# Fitting a nanobody to a putative quinol monooxygenase

An isoleucine sits on a strand near the end of our target, a putative quinol monooxygenase from Peribacillus. Its side chain offers a greasy surface, and its backbone is free to hydrogen-bond with a partner. That partner is a 126-residue nanobody.

The target sequence, possibly one domain of the protein: MITMHGYMKINKDHRTEFLEKVKDVIAASRAETGNISYNLYENTQEQNHFVMLEEWQDEEAIEIHGKTEHFQNFLKLAQSFLLEAPVIKRIS

The starting nanobody: EVQLVESGGGLVQPGGSLRLSCAASGRTSRLLAMAWFRQAPGQEREFVAGINLIGGGTLYADSVRGRFTNSRDNSKNTLYLQMNSLRAEDTAVYYCAASETLRLDLRLMGLSVDYWGQGTLVTVSS

Backbone model:
Amino acid sequence: MITMHGYMKINKDHRTEFLEKVKDVIAASRAETGNISYNLYENTQEQNHFVMLEEWQDEEAIEIHGKTEHFQNFLKLAQSFLLEAPVIKRIS
Amino acid sequence: EVQLVESGGGLVQPGGSLRLSCAASGRTSRLLAMAWFRQAPGQEREFVAGINLIGGGTLYADSVRGRFTNSRDNSKNTLYLQMNSLRAEDTAVYYCAASETLRLDLRLMGLSVDYWGQGTLVTVSS
């Protein structure tokens, strides 16, 4: 099991649209065979700073996820919502 | 931990070509990004080319785009930098870098590099 964090800083003017659109990538990512969990959290001390907490079976599952249309499309869409490009960390 | 060993540097004439290699060993499966940086005498280390190890994709500094090609072996353990049409201003020590953090703007990778190689000197003599 591999834990990944995806950090996103959202432009406050696009918060509502972001929260609607992120539901699609969450649902599609949870449907991937190698996904164990995929949950969005917000920093209660820094509004509009989010982390996607992800658990994957192995490195192959992560590589497959990175190439999916739902992930790539979300990243393209997110360019208009984000203050800066996302940062992804391998936690475990 | 990960160790990075660069090779392929040397002396070349302007307009010439060199191919740099970076061999990665250790816990390389944790890596999310790799890149080449360079440092000329008296200058700060600067980004040259990066690669996203999750979904693929490369990004180049404007000064090298169209002349340099970043690639890797299918084994995922060796990063290459093919340098064509070399100029005197390309003279620098070239460093391989790797990270367990992927910044989707690879130009910012220098903020989160976990592993550096020792560097390989490229001299373009004019």

Numbering runs sequentially along each chain and follows no antibody scheme. The isoleucine is the target's I88. The nanobody's CDR3 runs along that strand, CDR1 meets it around R90, and CDR2 reaches toward the neighboring helical surface.

All structures and outcomes here are computed predictions, and none has been checked at the bench. Each step applies script-chosen swaps to the nanobody and compares the result with the template, the best design so far.

## Step 1: Positions 32 and 100

In the presence of L to A at position 32 and E to A at position 100, predicted binding appears sharply diminished. In the template, CDR1's L32 nestles against the target's M4, I88, K89 and R90, while CDR3's E100 pairs backbones with R90. The variant has no reliable placement. Alanine can still make backbone bonds, so the missing leucine bulk is a plausible culprit, though the swaps are not separated.

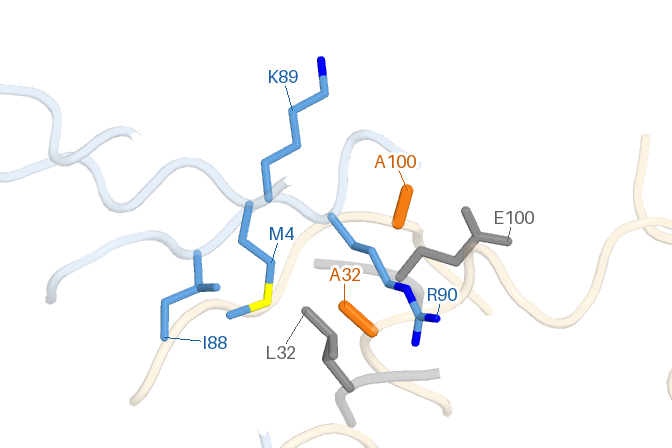
L to A at 32 and E to A at 100 near the target's M4, I88, K89 and R90, with old side chains gray, new ones orange and target residues blue. Dashes in these pictures mark polar contacts in a single prediction; the description keeps to bonds found in a majority of the models.

## Step 2: Positions 29 and 103

Here S to A at position 29 and R to I at position 103 keep predicted binding about steady. In CDR1, alanine gives up serine's hydrogen bond to the target's E59 but still touches it and keeps the backbone bond to R90. In CDR3, R103 rested on the target's V87, whereas isoleucine only grazes A85, P86 and V87. Neither original side chain seems essential, and the template stays.

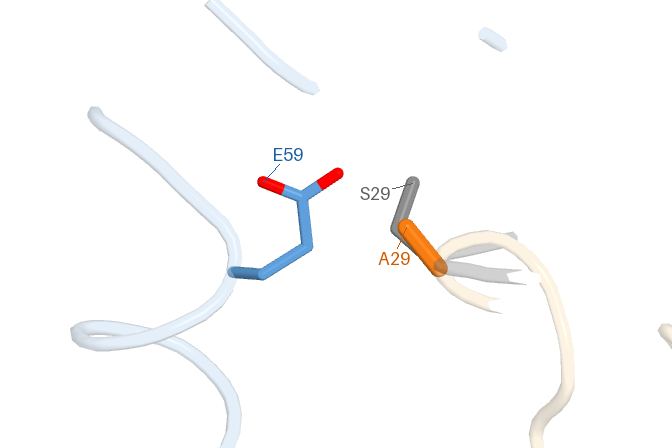
S to A at 29 beside the target's E59.

## Step 3: Positions 100 and 102

The variant with E to W at position 100 and L to M at position 102 shows a large predicted affinity loss. These CDR3 residues normally bond to the backbone of the target's R90 and I88, with L102 also leaning on I88. A bulky tryptophan or a flexible methionine might upset that pairing, but the model finds no trustworthy arrangement to inspect.

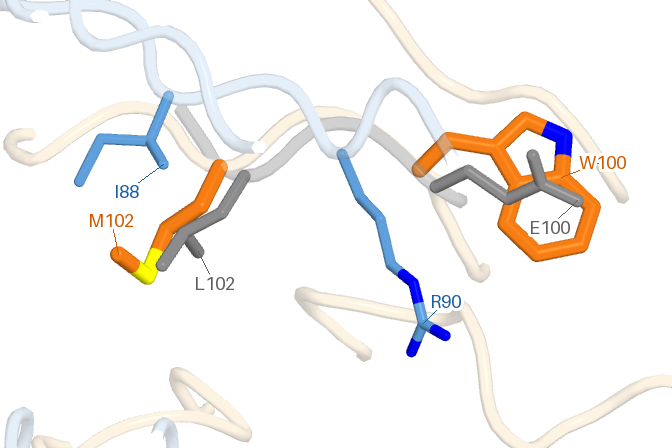
E to W at 100 and L to M at 102 near the target's I88 and R90.

## Step 4: Positions 54 and 55

With I to L at position 54 and G to A at position 55, modelled binding appears enhanced. CDR2's I54 touched the target's I62 and I88, while leucine keeps I88 and reaches G66 and F71 instead of I62. G55 only brushed G66 and K67, but A55 makes a backbone hydrogen bond to the target's Q72. The loop seems to sit better against the helical surface, and both swaps enter the template.

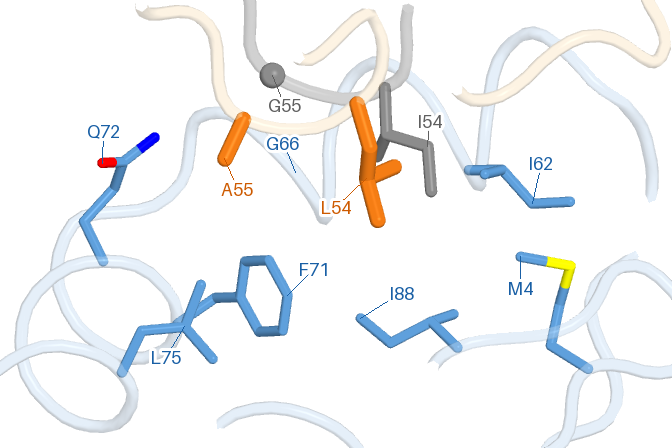
I to L at 54 and G to A at 55 among the target's I62, G66, F71, Q72 and I88.

## Step 5: Position 104

Here L to V at position 104 raises predicted binding. This CDR3 leucine lay against the target's L75, P86 and I88. Valine touches A85 and P86 and preserves the backbone bond to P86, while the nanobody's A55 gains contact with F71. The shorter side chain may let CDR2 settle closer, and valine's branched shape suits an extended backbone. V104 joins the template.

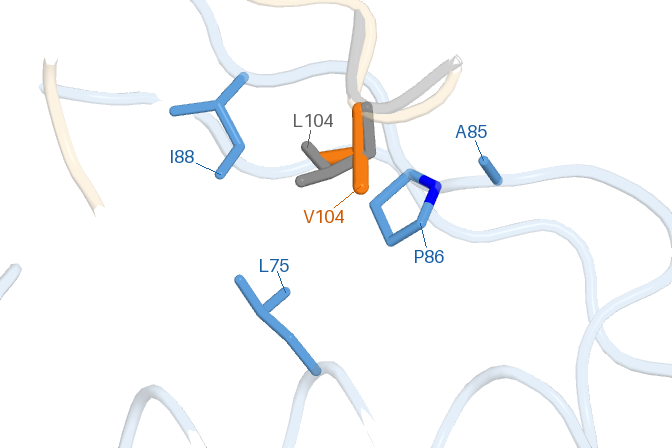
L to V at 104 near the target's L75, A85, P86 and I88.

## Step 6: Positions 30 and 54

Combining R to E at position 30 with L to T at position 54 brings a steep predicted affinity loss. CDR1's R30 lies against the target's R90, despite their like charges, and hydrogen-bonds to the S92 backbone. Glutamate might complement R90 but cannot donate that bond, and threonine offers G66, F71 and I88 less nonpolar surface than leucine. With no dependable pose, either could be responsible.

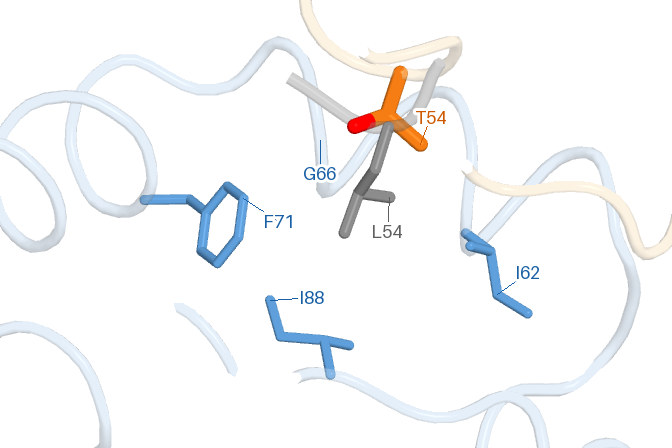
L to T at 54, laid onto the earlier design's pose, near the target's I62, G66, F71 and I88.

## Step 7: Positions 30 and 102

In the presence of R to D at position 30 and L to A at position 102, predicted binding appears greatly diminished. Aspartate lacks arginine's reach toward the target's S92, and alanine removes most of the side chain covering I88. The complex is too uncertain to show which matters more.

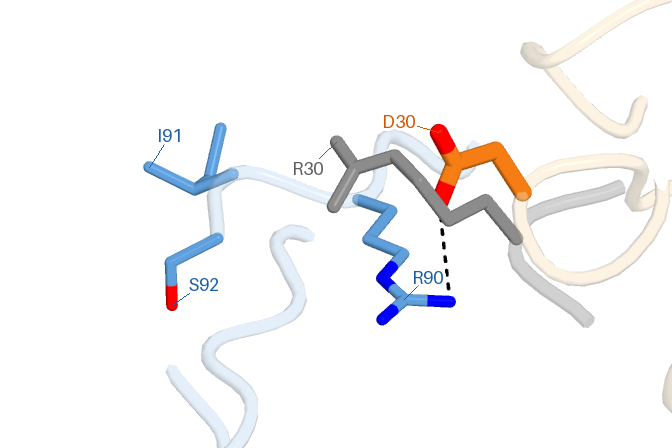
R to D at 30 near the target's R90, I91 and S92.

## Step 8: Positions 29 and 55

Here S to A at position 29 and A to R at position 55 lower predicted binding sharply. A29 keeps its backbone bond to the target's R90 but leaves E59. R55 touches L75, abandoning alanine's contacts with F71 and Q72. The nanobody's L54 also slips off I88, and R30 loses its bond to S92. Since A29 was tolerated in step 2, the long, charged arginine is the likelier cause.

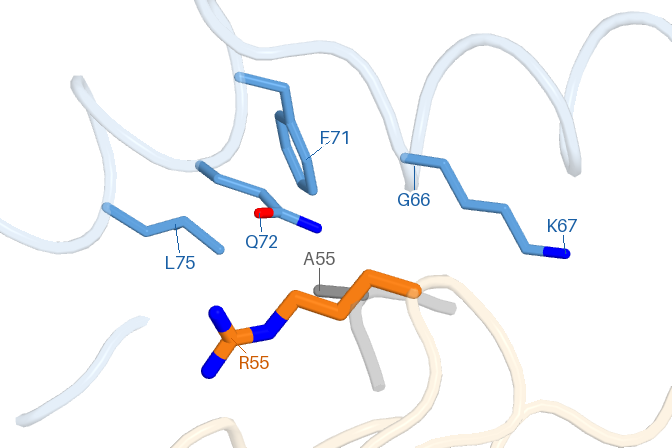
A to R at 55 near the target's G66, F71, Q72 and L75.

## Step 9: Positions 32 and 104

The variant with L to F at position 32 and V to L at position 104 shows a large predicted affinity loss. F32 keeps the target's M4, I88 and R90 but misses K89. L104 holds P86 without touching A85, and the nanobody's A55 parts from F71. Undoing step 5 probably explains some of the drop, and a rigid ring at 32 may add to it.

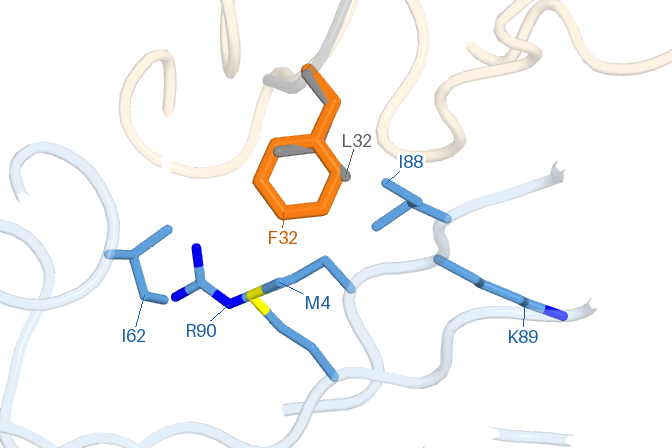
L to F at 32 among the target's M4, I88, K89 and R90.

## Step 10: Position 54

With L to I at position 54, modelled binding appears diminished. Isoleucine still meets the target's F71 and I88 but loses G66. These side chains are isomers, so shape is the likely issue: leucine branches farther from the backbone, which may fit the helix better. This lone swap supports a contribution from L54 in step 4.

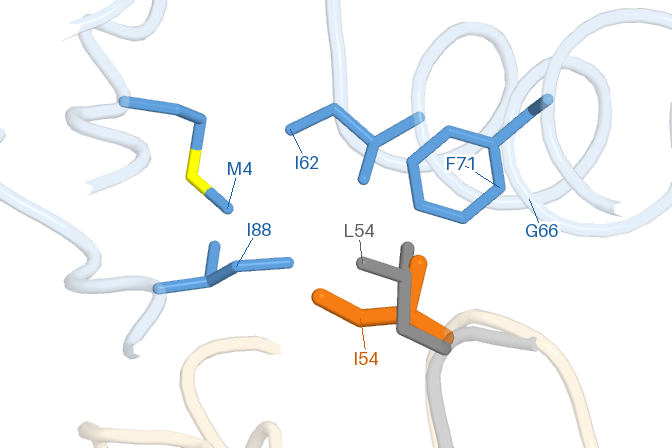
L to I at 54 near the target's G66, F71 and I88.

## Step 11: Positions 54 and 104

Here L to S at position 54 and V to Y at position 104 cut predicted binding heavily. Small, polar serine is a poor substitute for leucine against the target's G66, F71 and I88. Tyrosine adds a large ring by A85 and P86, where valine already outperformed leucine. Both explanations are inferences, as the variant cannot be placed reliably.

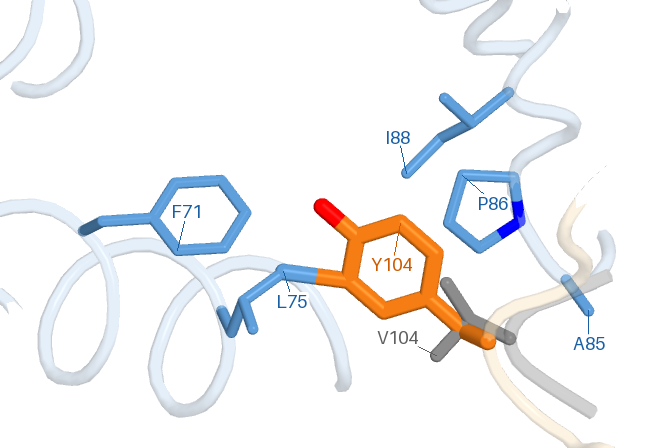
V to Y at 104 near the target's L75, A85, P86 and I88.

## Step 12: Positions 30 and 54

Pairing R to D at position 30 with L to Y at position 54 gives a large predicted affinity loss. D30 forms a salt bridge with the target's R90, and Y54 adds M4 and I62 to leucine's contacts. But D30 also drops the S92 bond and sits near the negatively charged E59, which loses its hydrogen bond from the nanobody's S29. Those costs, or crowding by tyrosine, may outweigh the attractive new contacts.

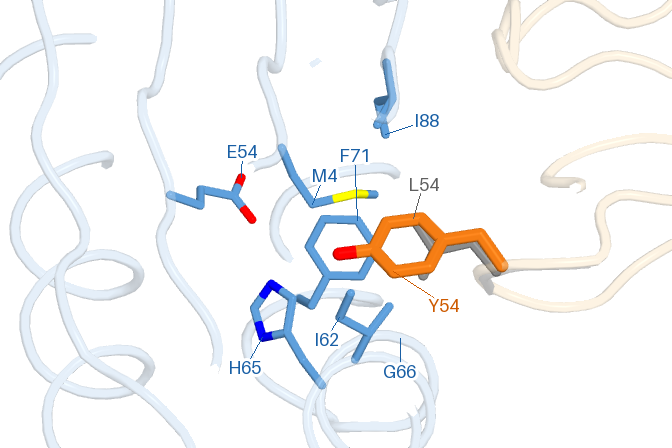
L to Y at 54 among the target's M4, I62, G66, F71 and I88.

## Step 13: Position 102

In the presence of L to I at position 102 alone, predicted binding appears strongly diminished. Both residues rest on the target's I88 and pair with its backbone, so the contacts do not explain the drop. The position seems sensitive to exact side-chain shape.

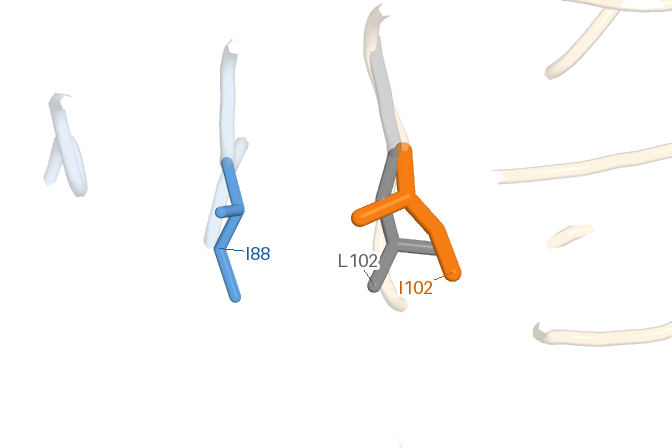
L to I at 102 beside the target's I88.

## Step 14: Positions 29 and 103

Here S to N at position 29 and R to V at position 103 lower predicted binding. N29 preserves serine's bonds to the target's E59 and R90, and V103 still lies on V87. The visible change is next door, where the nanobody's V104 loses A85. That hints at a small CDR3 shift without showing which swap causes it.

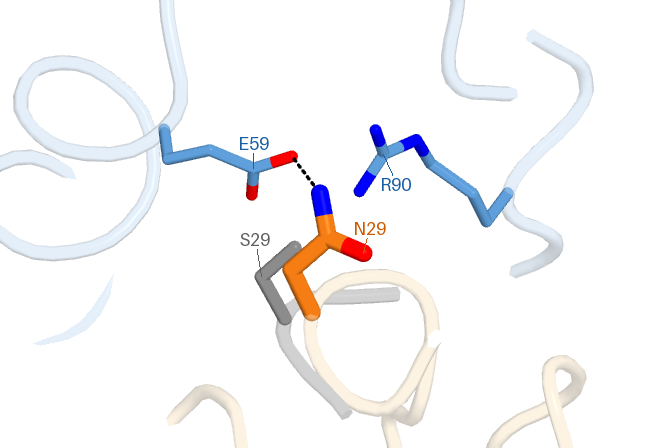
S to N at 29 near the target's E59 and R90.

## Step 15: Positions 102 and 105

The variant with L to Q at position 102 and D to S at position 105 shows a steep predicted affinity loss. No credible pose emerges. CDR3's D105 only skimmed the target's A85, so suspicion falls more on glutamine, which replaces a nonpolar partner for I88 with a polar amide.

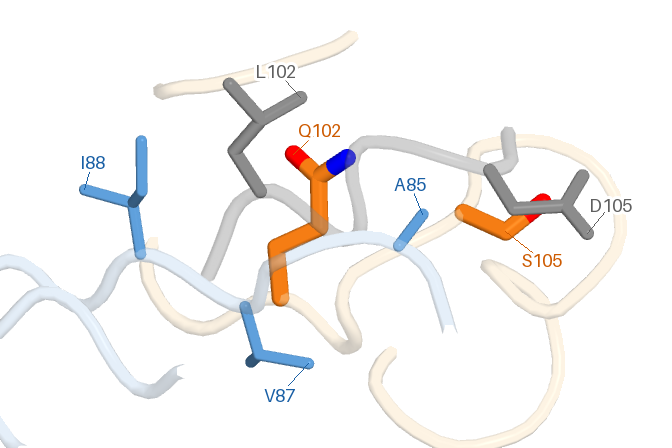
L to Q at 102 and D to S at 105, laid onto the earlier design's pose, near the target's A85, V87 and I88.

## Step 16: Positions 29 and 32

With S to T at position 29 and L to R at position 32, modelled binding appears much diminished. Threonine retains a hydroxyl that could serve the target's E59. Arginine, however, brings positive charge to a spot bordered by nonpolar M4 and I88 and positive K89 and R90. It is the more plausible problem, although the model cannot settle on a complex.

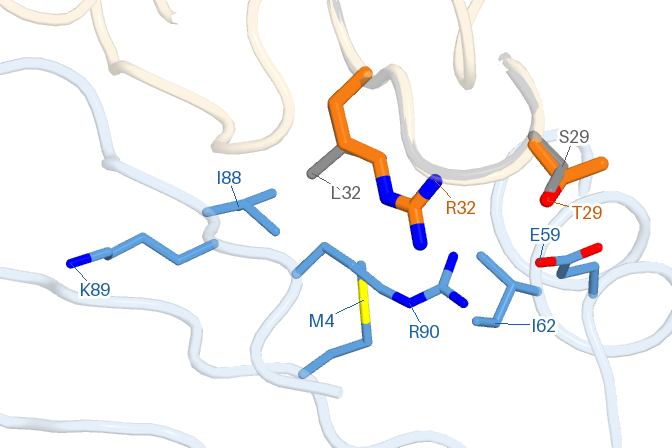
S to T at 29 and L to R at 32, laid onto the earlier design's pose, near the target's M4, E59, I88, K89 and R90.

## Step 17: Positions 30 and 55

Here R to Q at position 30 and A to V at position 55 lower predicted binding substantially. Q30 stays against the target's R90 but loses the S92 bond. V55 touches G66 and F71 and gives up the Q72 bond. Meanwhile the nanobody's L54 leaves G66 and V104 leaves A85. Valine may crowd its neighbors, but the change at 30 could matter as much.

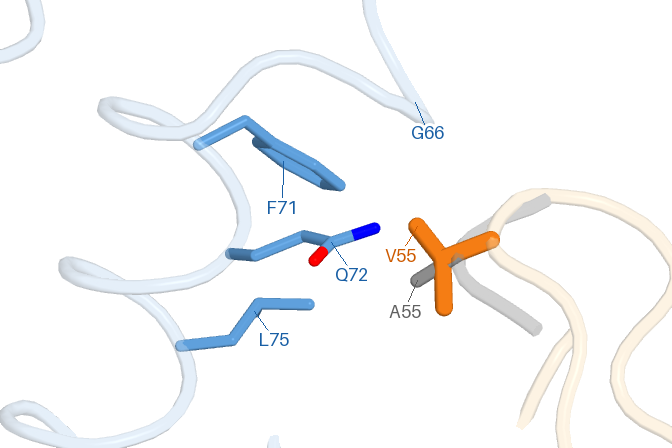
A to V at 55 near the target's G66, F71, Q72 and L75.

## Step 18: Positions 30 and 102

Combining R to K at position 30 with L to F at position 102 brings a large predicted affinity loss. Lysine keeps the charge but lacks arginine's flat, hydrogen-bonding tip for the target's R90 and S92. Phenylalanine sets a ring against I88, where even isoleucine fared poorly. The placement is too uncertain to divide the blame.

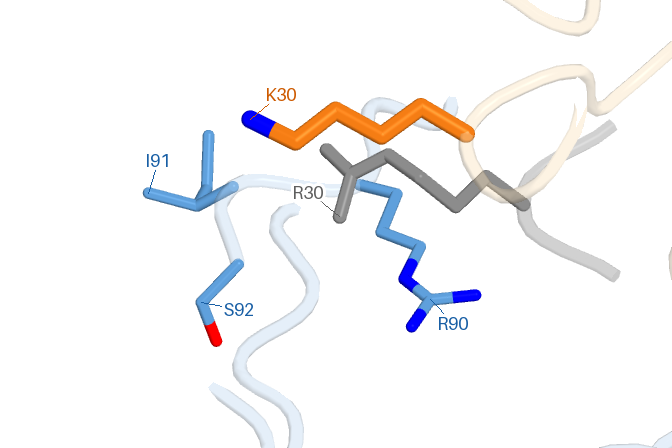
R to K at 30 near the target's R90, I91 and S92.

## What this target wants

The best design is the template from step 5, carrying I to L at position 54, G to A at position 55 and L to V at position 104. Its predicted binding is far better than the starting nanobody's, and its interface is modelled with confidence.

Its sequence: EVQLVESGGGLVQPGGSLRLSCAASGRTSRLLAMAWFRQAPGQEREFVAGINLLAGGTLYADSVRGRFTNSRDNSKNTLYLQMNSLRAEDTAVYYCAASETLRVDLRLMGLSVDYWGQGTLVTVSS

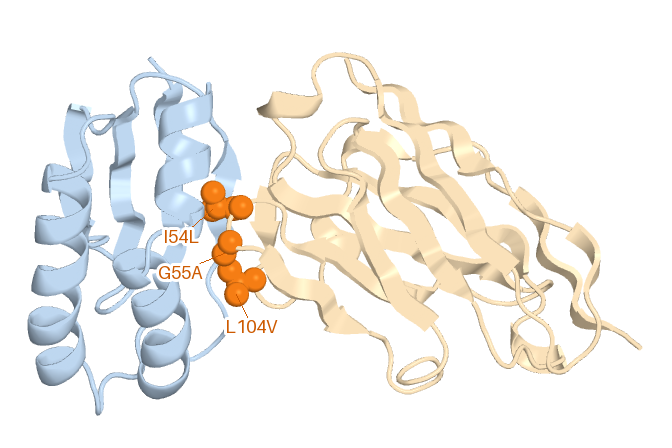
The whole final complex, with the target pale blue, the nanobody pale orange and side chains that differ from the start as orange spheres.

The predictions favor a CDR3 whose positions 100, 102 and 104 pair with the backbone of the target's R90, I88 and P86, with leucines at 32, 54 and 102 gathered around I88. Single swaps give the clearest evidence: leucine over isoleucine at 54 and 102, and valine over leucine at 104. Support for L32 and E100 comes only from paired swaps.

Near the target's F71 and Q72, they favor a small alanine at nanobody position 55. At 30, they favor keeping arginine and its bond to the target's S92, though it was never changed alone. Positions 29 and 103 allow some variation, but no tested replacement improves them.

The predictions argue against polar or charged replacements for the three leucines, extra bulk at 55 or 104, and assuming that a new salt bridge or a bigger ring will help. This target appears to prefer modest nonpolar side chains, precisely shaped, around an intact backbone pairing.